Designing a nanobody against the lactose/cellobiose transporter subunit IIA

This site asks a binder to meet both kinds of charge on one helical surface. Aspartates and glutamates lie among arginines and a lysine, with a few aliphatic side chains between them, so a group that complements one residue may repel its neighbour. The target is subunit IIA of a PTS lactose/cellobiose transporter from Lactobacillales, and the binder is a 113-residue nanobody. None of these nanobodies has been made or assayed, and all structures and binding effects are predictions.

Target sequence: MMKSNTQSNENLDAAMNLIVNGGNARSSAMAAIKAARMGDFETAAAKLAEADTYIKEAHTKETALLTAEASGEPVNITLLMIHGQDHLMNAITIRDLADEFITLYQRQAKQ

Starting nanobody: QVQLQESGGGLVQPGGSLRLSCAASGTDLEYSSLGWYRQAPGKERELVASIGISGSTTYAESVEGRFTISRDNVKNTLYLQMNSLKPEDTAMYYCRDRSEPSWGQGTQVTVSS

Numbering runs sequentially along each chain, without an antibody scheme, and every replacement is in the binder. At the start, CDR1 places Tyr31 against target His59 and hydrogen-bonds Ser33 to target Arg95. In CDR2, Ile53 rests on target Ile55 and Ile92, Ser54 bonds to target Asp96, and the backbone of Tyr59 bonds to target Arg107. In CDR3, Asp97 and Ser99 engage target Lys56, while Arg98 pairs with target Asp99.

T27K ranks lower than the starting design, which remains the running best. Thr27 in CDR1 only grazes target Lys56, and with lysine there the complex cannot be modelled with confidence. Repulsion between the two lysines is a plausible cause.

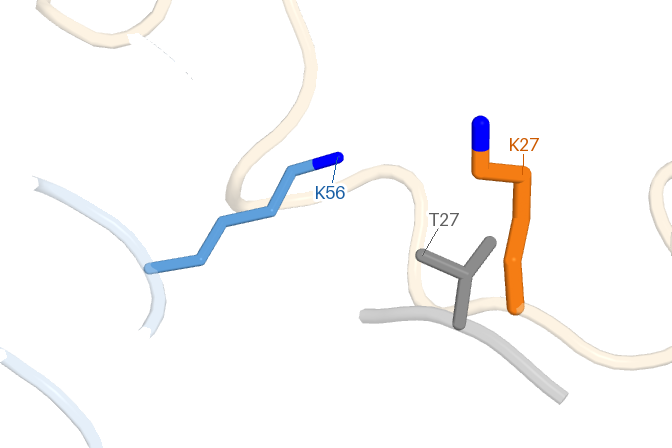
T27K beside target Lys56, with the old side chain in gray, the new one in orange and the target in blue. Each close-up shows one of several predicted models, with close polar atoms joined by dashes; the text follows the consensus of the predictions, so the two can differ.

I53Y/Y59N improves predicted binding and becomes the running best. Tyr53 keeps the isoleucine's contacts with target Ile55 and Ile92 and its backbone bond to Asp96. It also lies against target Asp52, Arg95 and Asp96 and hydrogen-bonds to Asp52, as suits a broad ring with a polar tip. Asn59 retains the backbone bond to target Arg107. Elsewhere, binder Ser50 gains a hydrogen bond to target Asp99, and binder Glu64 and Glu100 form salt bridges with target Arg107 and Lys56, respectively. The tyrosine looks the likelier contributor, but the two replacements are not separated.

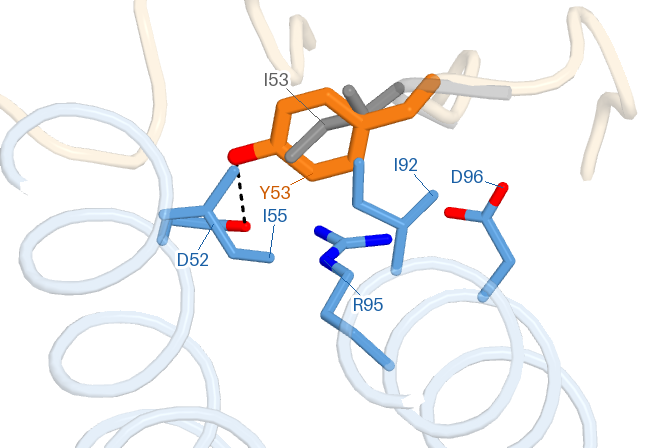
I53Y among target Asp52, Ile55, Ile92, Arg95 and Asp96.

S54T is superior by the score and is carried forward. Threonine preserves both of the serine's hydrogen bonds to target Asp96 and adds packing against it, presumably through the extra methyl group. Nearby, binder Tyr53 stops packing on that aspartate, and binder Thr58 gives up a hydrogen bond to target Glu100 and contact with Thr103 while settling against Glu100.

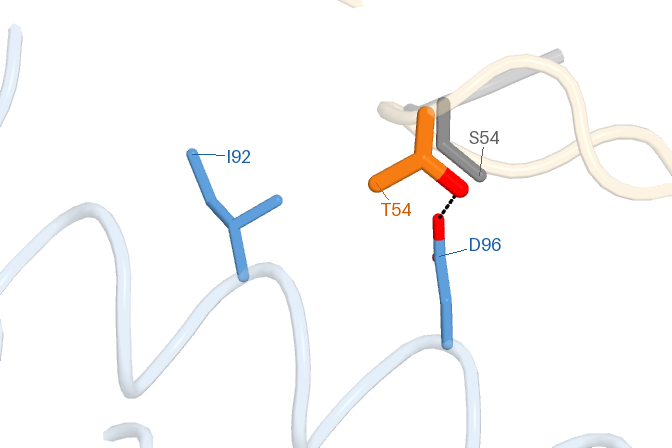
S54T with target Ile92 and Asp96.

S50T/Y53S/R98L ranks far lower than the running best and yields no reliable complex. It alters the serine that bonds to target Asp99, removes the tyrosine ring and replaces the arginine that forms a salt bridge with the same aspartate. Any of these could be responsible.

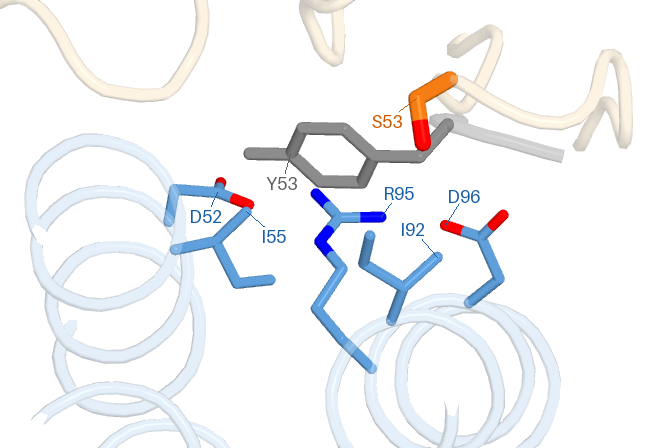
Y53S, laid onto the earlier design's pose, with target Asp52, Ile55, Ile92, Arg95 and Asp96.

Y53V reduces predicted binding and is dropped. Valine keeps only the contact with target Ile92 and the backbone bond to Asp96, apparently being too short to reach Asp52, Ile55 and Arg95. Binder Thr58 also leaves target Glu100, and binder Asn59 and Glu64 lose target Arg107. This single replacement shows that the tyrosine matters, and suggests that it helps seat the surrounding interface.

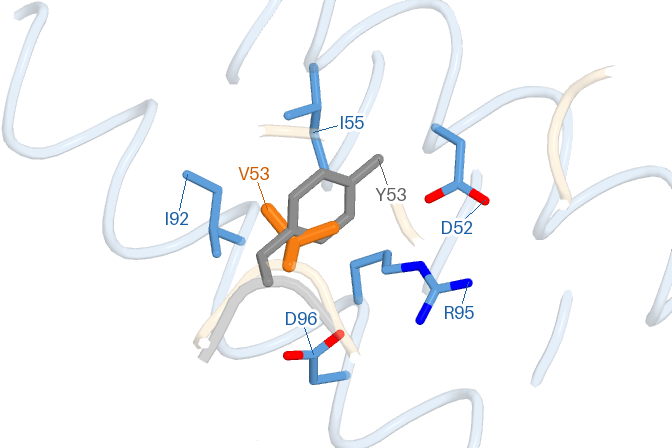
Y53V with target Asp52, Ile55, Ile92, Arg95 and Asp96.

E30R/Y31F/S33A ranks higher, and all three CDR1 replacements enter the running best. Position 30 has no stable target contact before or after. Phe31 loses the tyrosine's faint touch on target His59, and Ala33 exchanges a hydrogen bond to target Arg95 for marginal contact with Asp52 and Arg95. The contacts do not explain the gain.

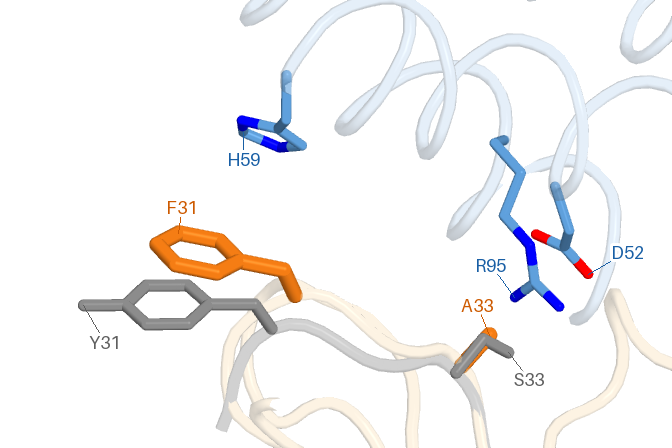
S33A and Y31F near target Asp52, His59 and Arg95.

With T54R/N59Q/R98Q, predicted binding is greatly reduced and no dependable pose emerges, so the mutant is discarded. Arginine might seem a natural partner for target Asp96, but it is much longer than the threonine that fits there. Binder Arg98 also loses the charge that pairs with target Asp99, and position 59, bonded through its backbone to target Arg107, changes too. The effects cannot be separated.

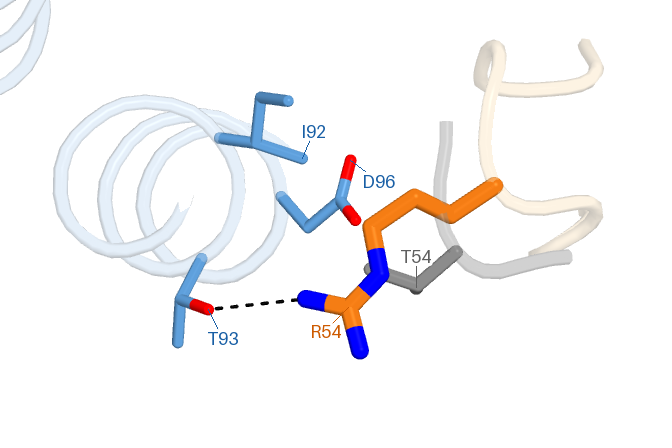
T54R near target Ile92, Thr93 and Asp96.

Y53I/T54S is far inferior by the score, leaving the running best in place. Both positions return to their starting residues. Ile53 still covers target Ile55 and Ile92 but loses Asp52 and Arg95, while Ser54 bonds to target Asp96 without packing on it. Binder Ser50 loses target Asp99, binder Glu64 loses target Arg107, and binder Thr58 trades packing on target Glu100 for a hydrogen bond. The result agrees with the earlier single replacements at both positions.

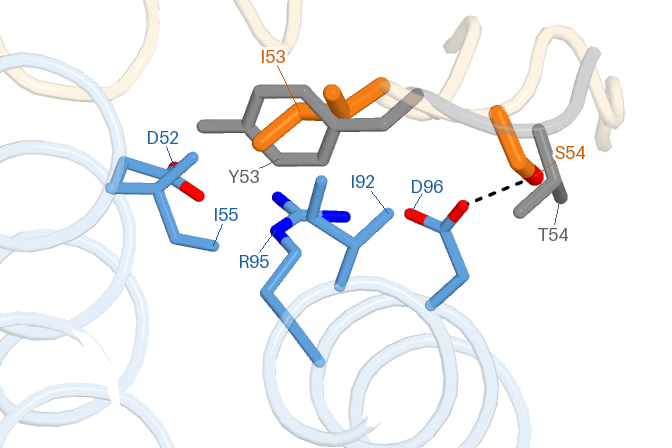
Y53I and T54S with target Asp52, Ile55, Ile92, Arg95 and Asp96.

F31W/G52D ranks much lower and is set aside, with no trustworthy model of the complex. Binder Gly52 lies just within reach of target Arg95 and Asp96, so an aspartate would add bulk in close quarters and negative charge beside Asp96. The tryptophan, replacing a phenylalanine with no stable contact, may also contribute.

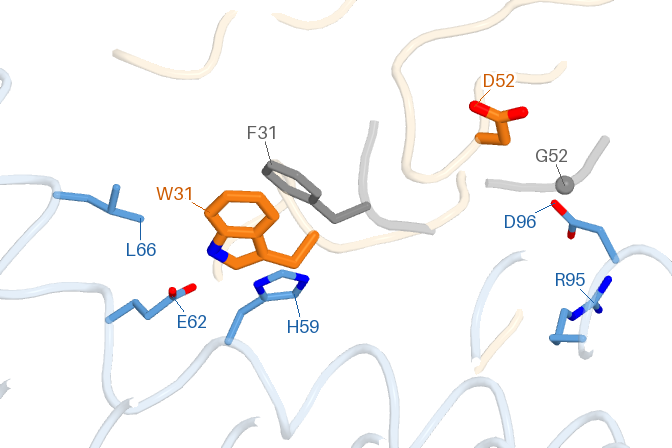
F31W and G52D with target His59, Glu62, Leu66, Arg95 and Asp96.

N59F/E100D improves predicted binding and takes over as the running best. Phe59 makes the same backbone bond to target Arg107 as the asparagine. The shorter binder Asp100 loses the glutamate's salt bridge with target Lys56, while binder Ser56 gains a hydrogen bond to target Asp96. Neither new side chain has a stable target contact, so the benefit may be indirect.

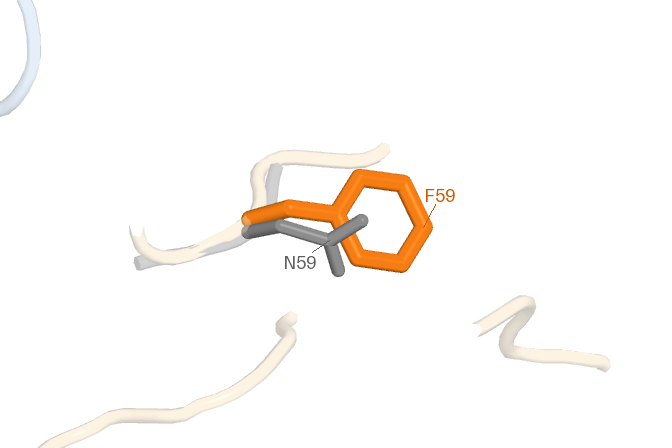
N59F, with no target residue close enough to be drawn.

S99R sharply reduces predicted binding and is not kept. Binder Ser99 sits against target Asp52 and hydrogen-bonds to Lys56, whereas the arginine mutant has no convincing pose. Although arginine could in principle pair with the aspartate, it probably crowds the space and brings positive charge too near the lysine.

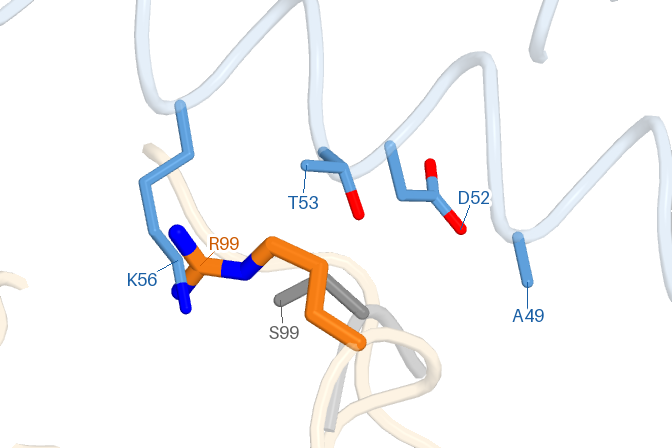
S99R, laid onto the earlier design's pose, with target Ala49, Asp52, Thr53 and Lys56.

R98N also ranks far below the running best. Binder Arg98 forms a salt bridge with target Asp99 despite lying near the like charge of target Arg95. Asparagine removes both interactions and instead packs on and hydrogen-bonds to target Asp52. Binder Ser56 loses target Asp96, and binder Phe59 and Glu61 lose target Arg107. The salt bridge appears to be worth more than the new bond and the relief of repulsion together.

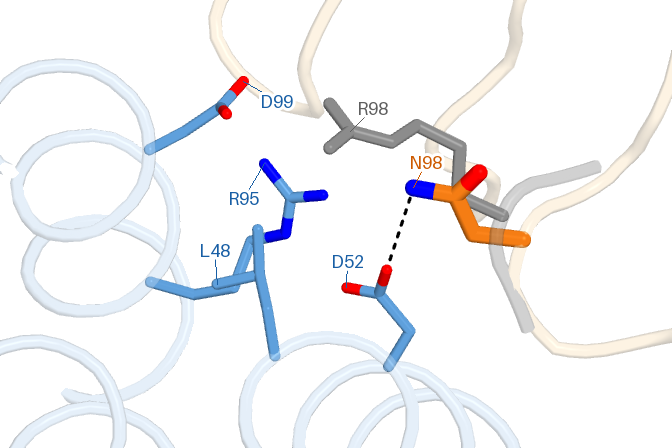
R98N with target Leu48, Asp52, Arg95 and Asp99.

T54G/T58V is inferior by the score and is dropped. Gly54 keeps only the backbone bond to target Asp96, and binder Ser56 loses its bond to that residue as well. Val58 extends the threonine's packing from target Glu100 to Asp99. The weakened network around Asp96 is the likelier cause, though valine is not tried alone.

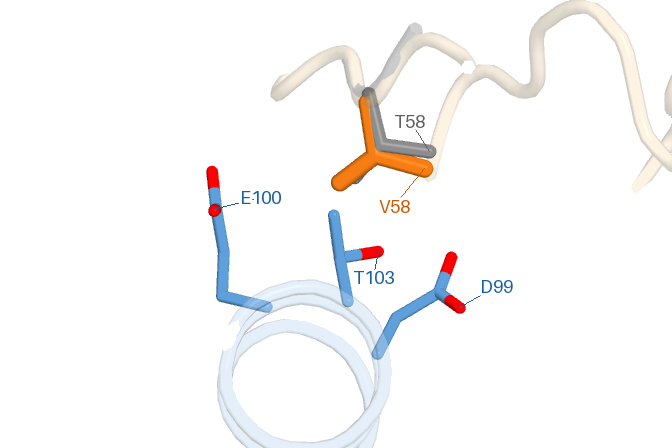
T58V with target Asp99, Glu100 and Thr103.

F31Y/F59Y leaves predicted binding essentially unchanged, and the running best stands. Phe31, which by now rests on target His59, gives way to a tyrosine with no stable contact. Position 59 keeps its backbone bond to target Arg107. Unless their effects cancel, neither added hydroxyl matters much.

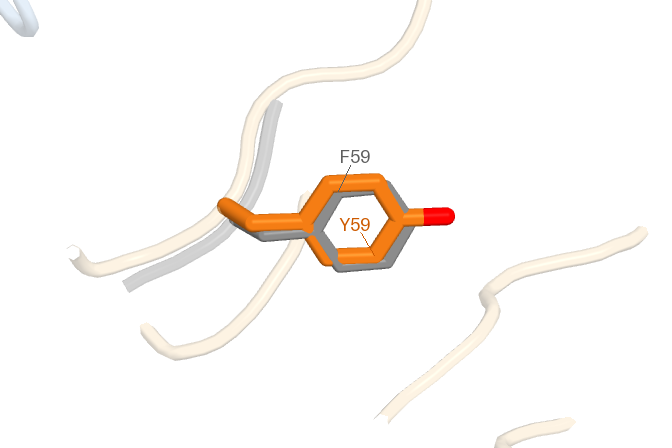
F59Y, with no target residue near enough to appear.

A33S/Y53I ranks far lower and is not adopted. Ser33 recovers its hydrogen bond to target Arg95, but Ile53 touches only target Ile55. Binder Thr54 loses both bonds to target Asp96, and binder Ser50 loses target Asp99. The restored bond evidently cannot make up for a disrupted CDR2 interface.

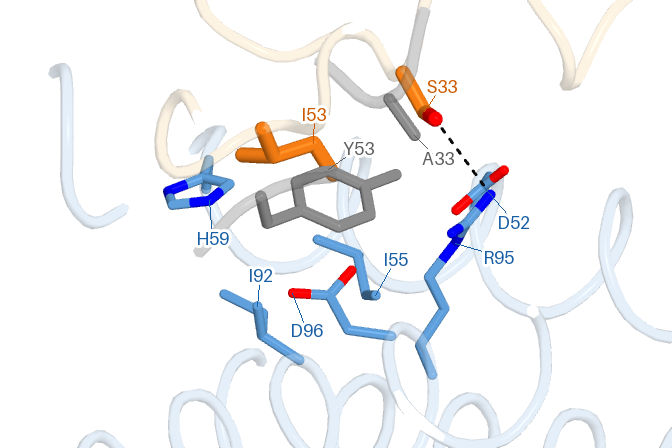
Y53I and A33S with target Asp52, Ile55, His59, Ile92, Arg95 and Asp96.

A33S/Y53F/T54S reduces predicted binding, so the running best is retained. Phenylalanine reproduces the tyrosine's packing but cannot hydrogen-bond to target Asp52, which now bonds to binder Ser33, as does target Arg95. Ser54 no longer packs on target Asp96, and the bonds from binder Ser56 to target Asp96 and binder Ser99 to target Lys56 disappear. The drop is smaller than with A33S/Y53I, consistent with a useful ring, but the value of its hydroxyl is not isolated.

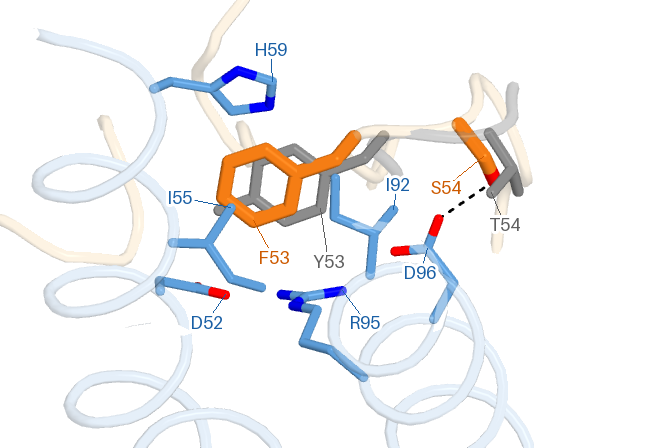
Y53F and T54S with target Asp52, Ile55, His59, Ile92, Arg95 and Asp96.

G52A/Y53D/S99G is far inferior by the score and gives no credible complex. Binder Asp53 would put a carboxylate near target Asp52 and Asp96 while uncovering the two isoleucines. Binder Ala52 adds bulk close to the target, and Gly99 removes the hydroxyl available to target Lys56. All three are plausible liabilities.

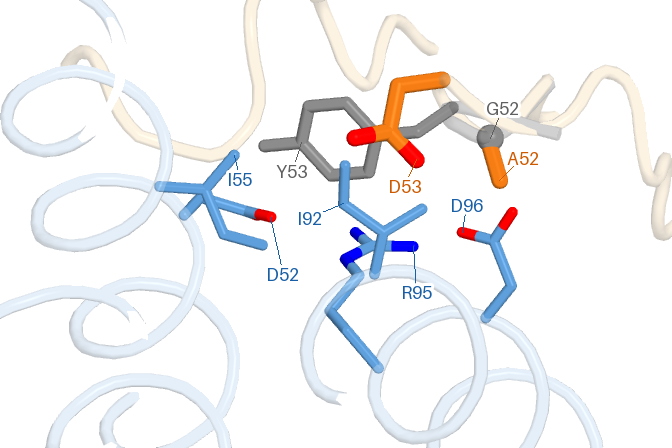
Y53D and G52A, laid onto the earlier design's pose, with target Asp52, Ile55, Ile92, Arg95 and Asp96.

The best design overall is the one reached with N59F/E100D. It differs from the start by E30R/Y31F/S33A/I53Y/S54T/Y59F/E100D, ranks far higher and has a confidently predicted interface.

Final nanobody: QVQLQESGGGLVQPGGSLRLSCAASGTDLRFSALGWYRQAPGKERELVASIGYTGSTTFAESVEGRFTISRDNVKNTLYLQMNSLKPEDTAMYYCRDRSDPSWGQGTQVTVSS

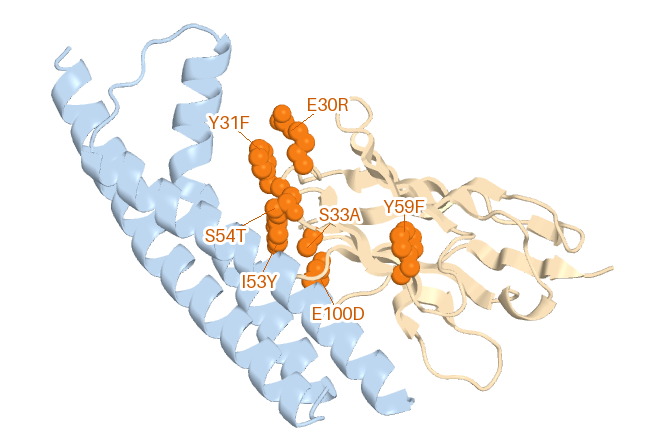
The final complex, with the target in pale blue, the binder in pale orange and the side chains that differ from the start as orange spheres.

The predictions favor an interface centred on CDR2. Binder position 53 suits tyrosine, whose ring spans target Ile55, Ile92 and Arg95 and whose hydroxyl can reach Asp52. Position 54 suits threonine, which both bonds to and packs on target Asp96. Binder Ser50 and Ser56 add bonds to target Asp99 and Asp96, respectively, and binder Thr58 rests on target Glu100. In CDR3, the models favor arginine at 98 for target Asp99 and a small polar serine at 99, which joins binder Asp97 in holding target Lys56.

The edges appear more tolerant. Phenylalanine and tyrosine rank alike when exchanged together at binder positions 31 and 59, and target Arg107 is held by the backbone of 59 and by framework Glu61 and Glu64. The predictions argue against shrinking Tyr53, removing the charge of Arg98, or placing positive side chains at binder positions 27 and 99, near target Lys56. Gly52 is best left alone, although that evidence comes only from combined replacements.